How do you cover a broad hydrophobic surface while also satisfying an exposed strand edge and the charges around the rim? That was the problem posed by this site on a winged helix-turn-helix transcriptional regulator from a Planctomycetaceae bacterium. None of these binders was made or assayed, so all structures and binding effects are predictions.

Target sequence: MSKPTSELSDELVDDVVCYCKLLADPTRLRIMLILGFQGDLHVSGLCQQLNLNQPAVSHHLSILKNAGVIDLRREGKHNYYVFVREPFCKVIKNLIGVVSDGKNSISHDGLILKFKEC

Starting 90-residue minibinder: NPPYSIVVESEDEEEDEEDEEESEELKKAYKALKKQIKKLKKELKRRGVSRSVAFEDIDEVIDETEFENENVLFVLTMIYLLLKILKKIN

Computed backbone of the complex, before any changes:
């Protein structure tokens, strides 16, 4: 992590673009926000809240699962998708480091963001 | 017990996490993040950044989200940081 933009441009830019593509889709963002709030939810519950059919929702769930931001859990006959918090923590820590020149906090845009290990 | 957390505060006041309920603090942080996300999206659109065009579709989703917990805050914080970096690299 350093101040030169060239150090953060190639590899980091690719990561940023990938996460942007992942989250800039309104359906995928809704899925992440619903699961973030509820922790886990059955596919039928997601379909109901999104007002979408299961094939459409499952397409997005596959993309999110492949990116590691949600996971599939089986309990008996039921399949649930769960919000996976660690990838967000890891990505946020890295991005804060880039914006703050190697620190774990930002004081910018009227916000103070601190990443805290518990 | 997650090993990580994010603290988001407004700069217009001192650090003051003591006596407010967690829900109220998260609500303030959520509002602040929503505002900054919209500001950054508007700036990226003004600059003609093509990678941000897809992000215009999410304003409605972000506006509709009423609940503020730490997981939702993580998602919004990620979007904010992604937009900050997109602005830096044009």
């Amino acid at each position: 992590m350093s101040k030169p933009t060239s150090e953060l441009s190639d590899e980091l830019v690719d990561d940023v673009v990938c996460y942007c593509k992942l989250l800039a889709d309104p359906t995928r963002l809704r899925i992440m926000l619903i699961l973030g709030f509820q922790g886990d939810l059955h596919v039928s519950g997601l379909c109901q809240q999104l007002n979408l059919n299961q094939p459409a929702v499952s397409h997005h769930l596959s993309i999110l699962k492949n990116a590691g931001v949600i996971d599939l859990r089986r309990e008996g006959k039921h399949n649930y998708y769960v919000f996976v918090r660690e990838p967000f923590c890891k990505v946020i820590k890295n991005l804060i480091g880039v914006v703050s020149d190697g620190k774990n906090s930002i004081s910018h845009d009227g916000l103070i963001l601190k990443f805290k290990e518990c | 017990n997650p090993p990580y957390s994010i603290v988001v505060e407004s700069e217009d006041e001192e650090e003051d996490e003591e006596d407010e309920e967690e829900s109220e603090e998260l609500k303030k942080a959520y509002k602040a993040l929503k505002k900054q996300i919209k500001k950054l999206k508007k700036e990226l659109k003004r600059r003609g950044v093509s990678r941000s065009v897809a992000f215009e579709d999410i304003d409605e989703v972000i506006d509709e989200t009423e609940f503020e917990n730490e997981n939702v805050l993580f998602v919004l914080t990620m979007i904010y940081l992604l937009l900050k970096i997109l602005k830096k690299i044009n």

The binder laid its third helix across the target's helices and paired its first strand with the target's C-terminal strand. Each step applied several binder mutations together to the running best, initially this starting design.

Step 1 was Pro3Asn, Val7Glu and Glu9Arg: predicted binding improved over the running best. On the binder's strand, Glu7 kept valine's packing against target Lys116 and added a salt bridge to it, a plausible source of the gain. However, the mutated positions lost their backbone hydrogen bonds to target Cys118, Lys114 and Ile112, so the contacts explained the result only partly. All three mutations were carried forward.

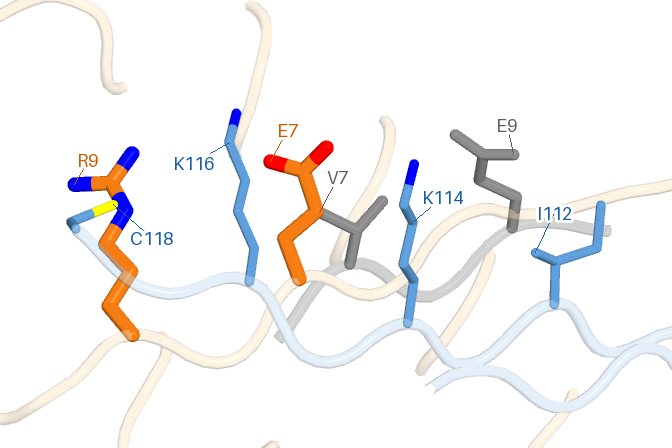
Val7Glu and Glu9Arg near target Ile112, Lys114, Lys116 and Cys118, with old side chains gray, new ones orange and target residues blue. In every panel, a dashed line is a polar contact in that particular model; the discussion ignores those that don't recur across predictions.

In step 2, Ile6Lys, Glu15Gly and Leu81Ile greatly weakened predicted binding, leaving no reliable pose. Leu81, on the third helix, had nestled against target Ile92, Leu95 and Ile96, where a beta-branched isomer may have fitted poorly. Lys6 also brought positive charge near target Lys114, while loop residue Glu15 had made no lasting contact.

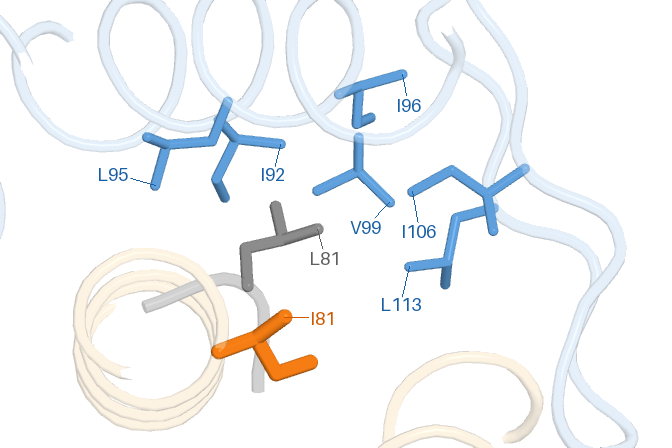
Leu81Ile, overlaid on the earlier pose, near target Ile92, Leu95 and Ile96.

With Ile6Tyr, Glu7Asp, Gln36Lys and Asp57Leu in step 3, the binder was predicted to hold the target far less firmly, and its placement became uncertain. Gln36, on the first helix, had hydrogen-bonded to the backbone of target Asp109, and Asp57 had touched target Pro26. Disturbing those contacts, or shortening Glu7's reach toward target Lys116, could have contributed.

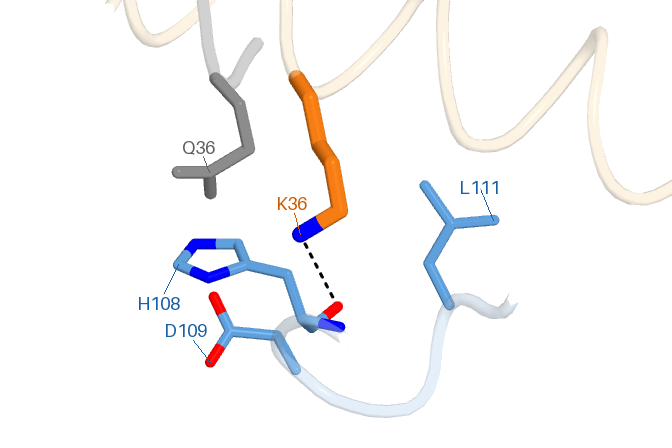
Gln36Lys beside target His108, Asp109 and Leu111.

Step 4 was Ser5Ala, Val8Leu, Val53Ile and Val61Ile: computed binding improved over the running best. Two strand positions that had lacked steady contacts now engaged, Ala5 through a backbone hydrogen bond to target Lys116 and Leu8 by packing against target Leu113. Ile53, in a loop, still met target Cys20 and Lys21, and Ile61, on the second helix, still met target Pro26, Leu29 and Arg30. Better strand pairing and fuller hydrophobic packing probably helped, though no mutation was isolated. All four joined the running best.

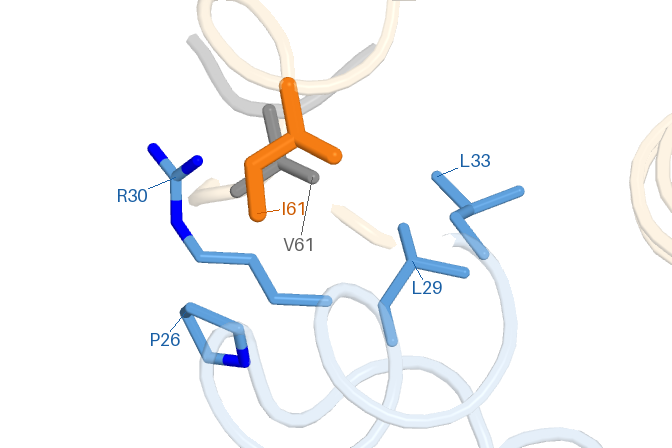
Val61Ile beside target Pro26, Leu29, Arg30 and Leu33.

In step 5, Gln36Asn, Phe67Glu and Ile85Val sharply weakened modelled binding. The pose shifted, taking binder position 36 from target Asp109 to the backbone of Leu23 and Ala24. Loop position 67 traded packing against target Phe37 for a backbone hydrogen bond to Arg85. Ile85 had reached target Leu8, Val16, Leu95 and Val98, but the smaller valine kept only Leu95.

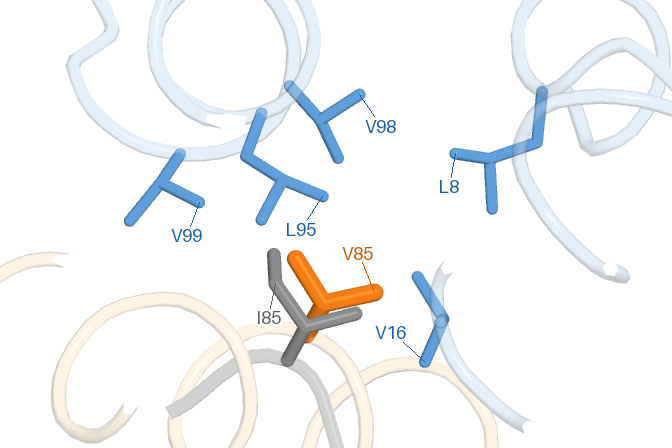
Ile85Val with target Leu8, Val16, Leu95 and Val98.

With Glu7Ile, Ala29Pro, Ala32Tyr and Phe74Trp in step 6, the predicted hold was far weaker, and no dependable pose emerged. Isoleucine could not keep the salt bridge to target Lys116, and proline likely disrupted the first helix. The larger rings may also have crowded target Leu111, beside Ala32, and target Phe88, Cys89 and Ile92, around Phe74.

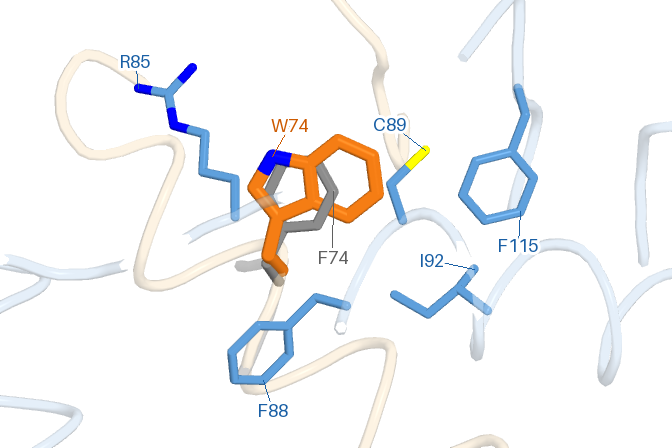
Phe74Trp among target Arg85, Phe88, Cys89 and Ile92.

Step 7 was Glu64Asn, Lys84Tyr and Leu86Ser: predicted binding deteriorated badly versus the running best. The salt bridges from Glu64 to target Arg30 and from Lys84 to target Asp109 vanished, although Tyr84 lay against target Val99 and His108. Ser86 only grazed target Val16 and Cys20, which leucine had covered. Both charge pairing and hydrophobic burial appeared to suffer.

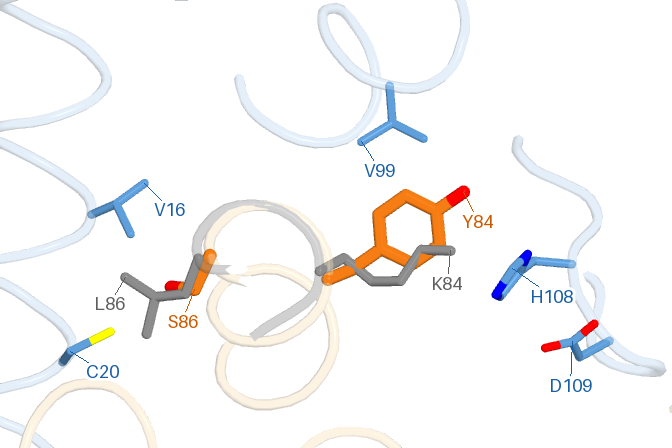
Lys84Tyr and Leu86Ser with target Val16, Cys20, Val99, His108 and Asp109.

In step 8, Phe67Glu, Met78Leu and Ile89Phe greatly weakened computed binding. On the third helix, Leu78 retained methionine's target partners, Tyr19, Phe88, Val91 and Ile92, and Phe89 still touched target Leu8. Position 67 lost target Phe37 and the pose shifted, as in step 5, making the shared glutamate a suspect.

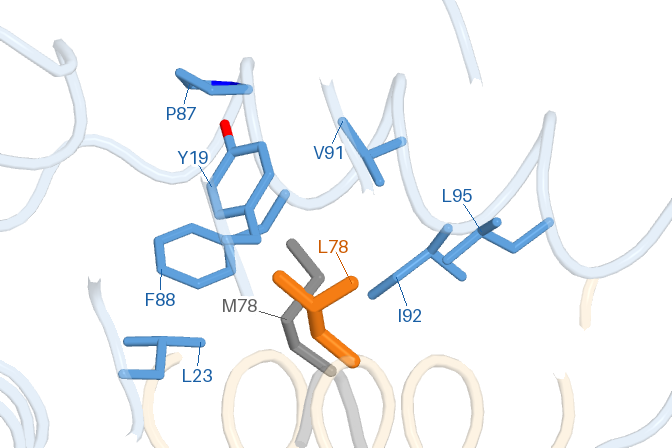
Met78Leu among target Tyr19, Phe88, Val91 and Ile92.

With Pro2Leu, Asn3Val, Val72Ala and Leu81Phe in step 9, the binder was expected to grip far less firmly and could not be placed reliably. In the running best, Asn3 touched target Cys118 and Val72 leaned on target Phe37. Alanine may have left a gap, while phenylalanine may have overfilled Leu81's space.

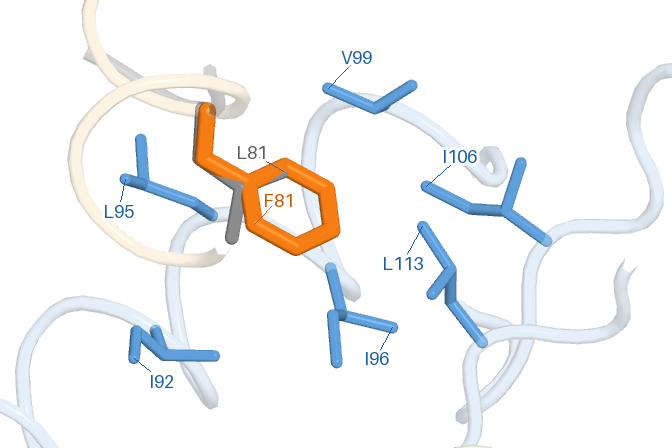
Leu81Phe near target Ile92, Leu95 and Ile96.

Step 10 was Ser52Tyr, Ile58Met and Glu70Arg: modelled binding fell far below the running best, without a trustworthy pose. Glu70, on the third helix, had formed a salt bridge with target Arg85, so reversing its charge plausibly caused repulsion. The loop mutations could also have mattered, since Ile58 had rested on target Leu29 and Ser52 had brushed target Cys20, Lys21 and Ala24.

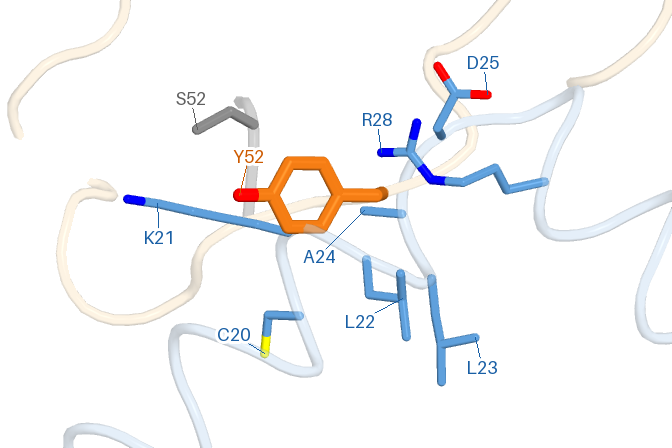
Ser52Tyr, overlaid on the earlier pose, near target Cys20, Lys21 and Ala24.

In step 11, Ser10Glu, Leu33Met, Phe74Val and Leu81Ile severely weakened predicted binding and left the pose unresolved. Binder Ser10 and Leu33 had made only glancing contacts, whereas Phe74 and Leu81 both pressed against target Ile92 and its neighbours. Two beta-branched replacements probably compromised that packing or the helix itself.

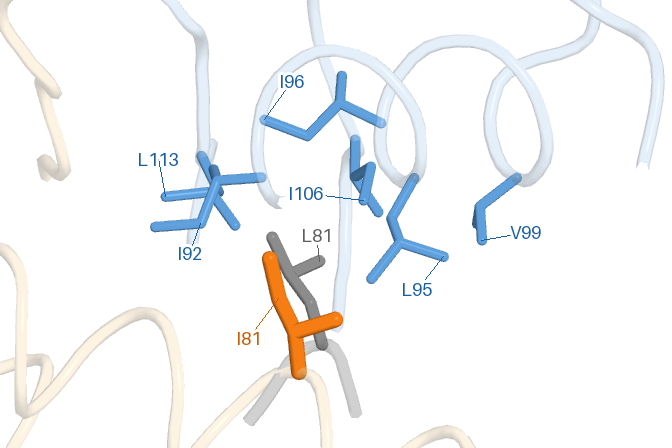
Leu81Ile with target Ile92, Leu95, Ile96 and Val99.

With Asn3Ser, Phe67Tyr, Phe74Met and Met78Leu in step 12, the binder was predicted to hold the target about as firmly. Ser3 kept the backbone bond to target Cys118. Met74 retained target Phe88 and Cys89 but lost Arg85 and Ile92, while Leu78 added target Leu23, perhaps compensating. Tyr67 let go of target Phe37, suggesting that this loss alone did not explain steps 5 and 8. The running best stayed unchanged.

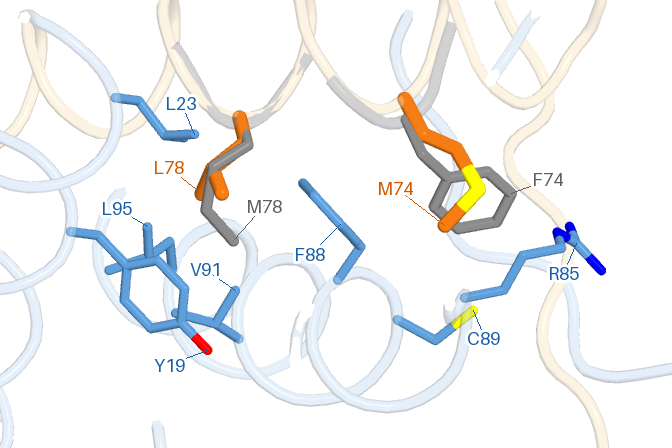
Met78Leu and Phe74Met with target Tyr19, Leu23, Phe88 and Cys89.

Step 13 was Ala5Ser, Glu64Lys and Leu81Asp: computed binding deteriorated steeply, with no credible pose. Aspartate put a charge where Leu81 had met hydrophobic side chains, likely a heavy desolvation cost. Lysine at 64 also replaced the acidic partner of target Arg30 with a like charge.

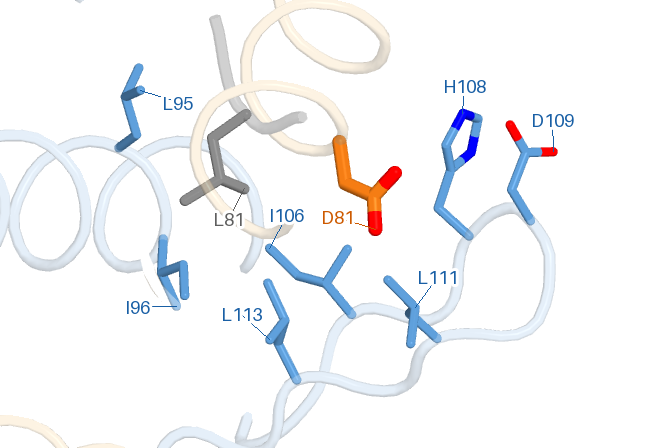
Leu81Asp with target Leu95, Ile96, Ile106 and Leu113.

In step 14, Tyr4Phe, Gln36Met and Ser52Arg weakened predicted binding. Strand residue Tyr4 had lain against target Cys89, Phe115 and Glu117, but neither Phe4 nor Arg52 found a steady partner. Met36 touched target His108 and Leu111 without glutamine's hydrogen bond to Asp109, and binder Tyr80 lost its bond to that aspartate too. The missing hydroxyl and amide may have helped position the binder.

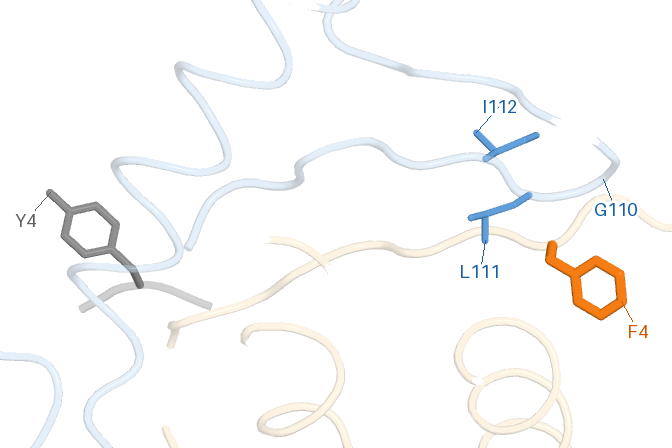
Tyr4Phe, with the old binder overlaid on the new pose, near target Gly110, Leu111 and Ile112.

With Tyr4Leu, Ile6Trp and Ile61Ala in step 15, the modelled grip was much weaker and the placement doubtful. Leucine removed Tyr4's ring, tryptophan may have been too bulky where Ile6 met target Ile92, and alanine probably left target Pro26, Leu29 and Arg30 poorly covered.

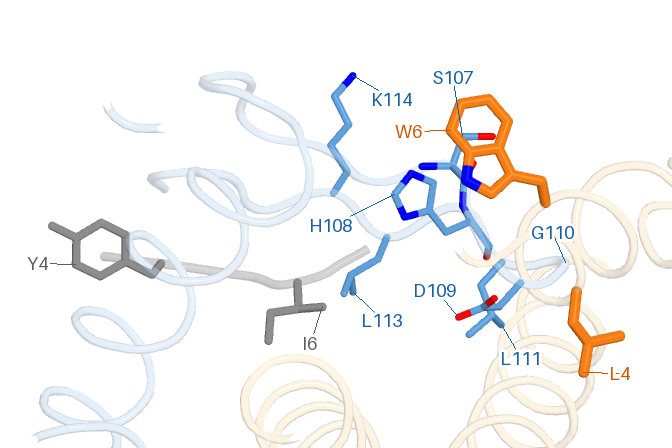
Tyr4Leu and Ile6Trp, overlaid on the earlier pose, with target His108, Leu111, Leu113 and Lys114.

Step 16 was Ile53Lys, Ile79Ala and Tyr80Arg: predicted binding dropped far below the running best, and no pose was convincing. On the third helix, Tyr80 had hydrogen-bonded to target Asp109 while covering Leu111 and Leu113, a double role that arginine may have filled poorly. The other mutations removed isoleucines facing target Cys20 and Leu29.

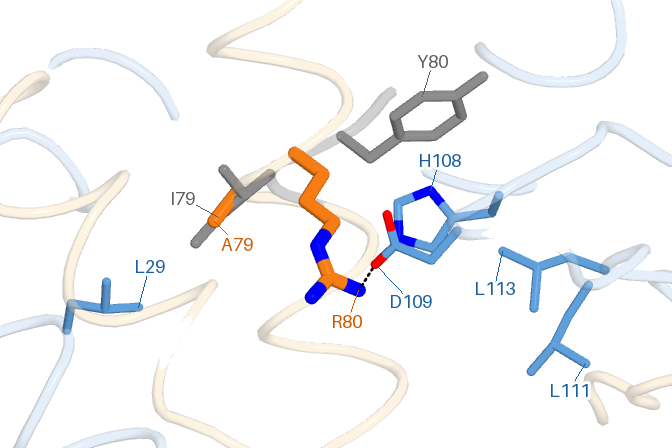
Tyr80Arg and Ile79Ala with target Leu29, Asp109, Leu111 and Leu113.

In step 17, Pro2Thr, Ala5Gly, Ile79Ala and Leu81Val greatly weakened computed binding, again without a reliable pose. Shrinking Ile79 and Leu81 likely loosened packing against target Leu29, Ile92, Leu95 and Ile96, and glycine may have made the pairing strand too flexible.

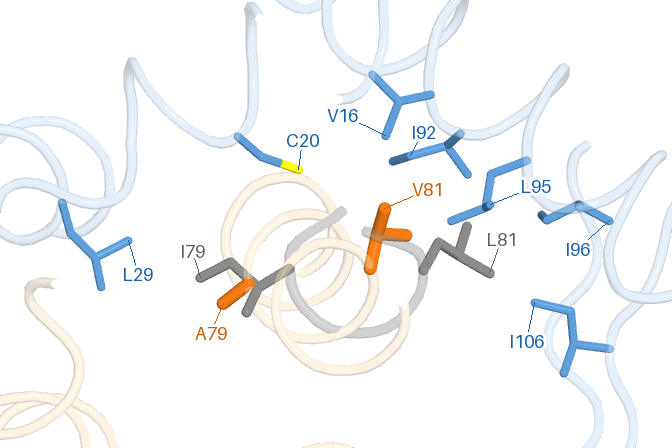
Leu81Val and Ile79Ala with target Leu29, Ile92, Leu95 and Ile96.

With Tyr4Arg, Glu11Lys, Phe67Glu and Val75Ile in step 18, the binder was predicted to hold far less firmly, and its position was uncertain. Loop residue Glu11 had hydrogen-bonded to target Ser107 and Gly110, and Val75 had fitted against target Leu33, Phe83 and Phe88. With two aromatic residues also becoming charged, no single cause stood out.

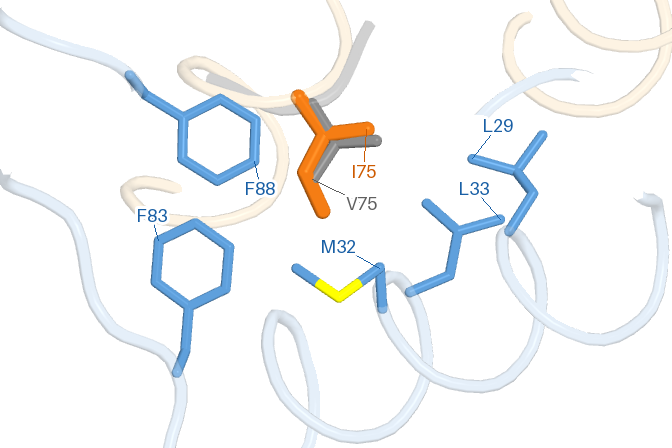
Val75Ile among target Leu33, Phe83 and Phe88.

The best design overall came from step 4 and was predicted to bind better than the start, with a confidently modelled interface. It carried Pro3Asn, Ser5Ala, Val7Glu, Val8Leu, Glu9Arg, Val53Ile and Val61Ile, and had regained the backbone bonds lost in step 1.

Final sequence: NPNYAIELRSEDEEEDEEDEEESEELKKAYKALKKQIKKLKKELKRRGVSRSIAFEDIDEIIDETEFENENVLFVLTMIYLLLKILKKIN

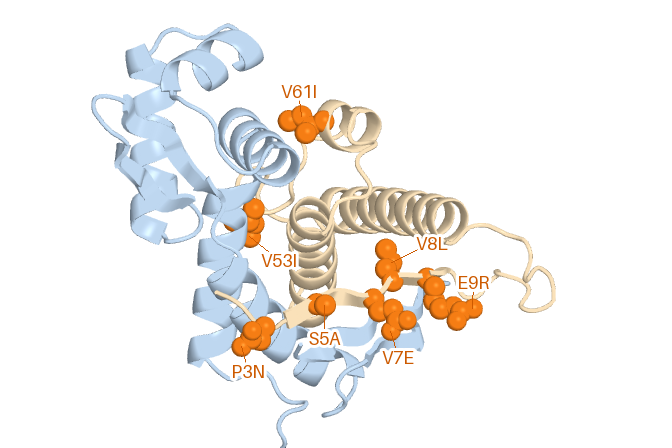
The final complex, with the target pale blue, the binder pale orange and mutated side chains as orange spheres.

Because mutations came in groups, individual preferences remained inferences. The predictions favored a hydrophobic third helix built on binder Phe74, Val75, Met78, Ile79, Leu81, Leu82, Ile85 and Leu86. Met74 with Leu78 was tolerated, but every variant replacing Leu81 fared far worse. They also favored a paired binder strand bearing Tyr4, Ala5, Ile6, Glu7 and Leu8, plus isoleucines at 53 and 61.

Around the rim, the favored design placed acidic Glu7, Glu64 and Glu70 opposite target Lys116, Arg30 and Arg85, and offered Gln36, Tyr80 and Lys84 to target Asp109. The predictions argued against reversing those charges, putting charge on hydrophobic contacts, greatly resizing packed side chains, or placing proline within a helix.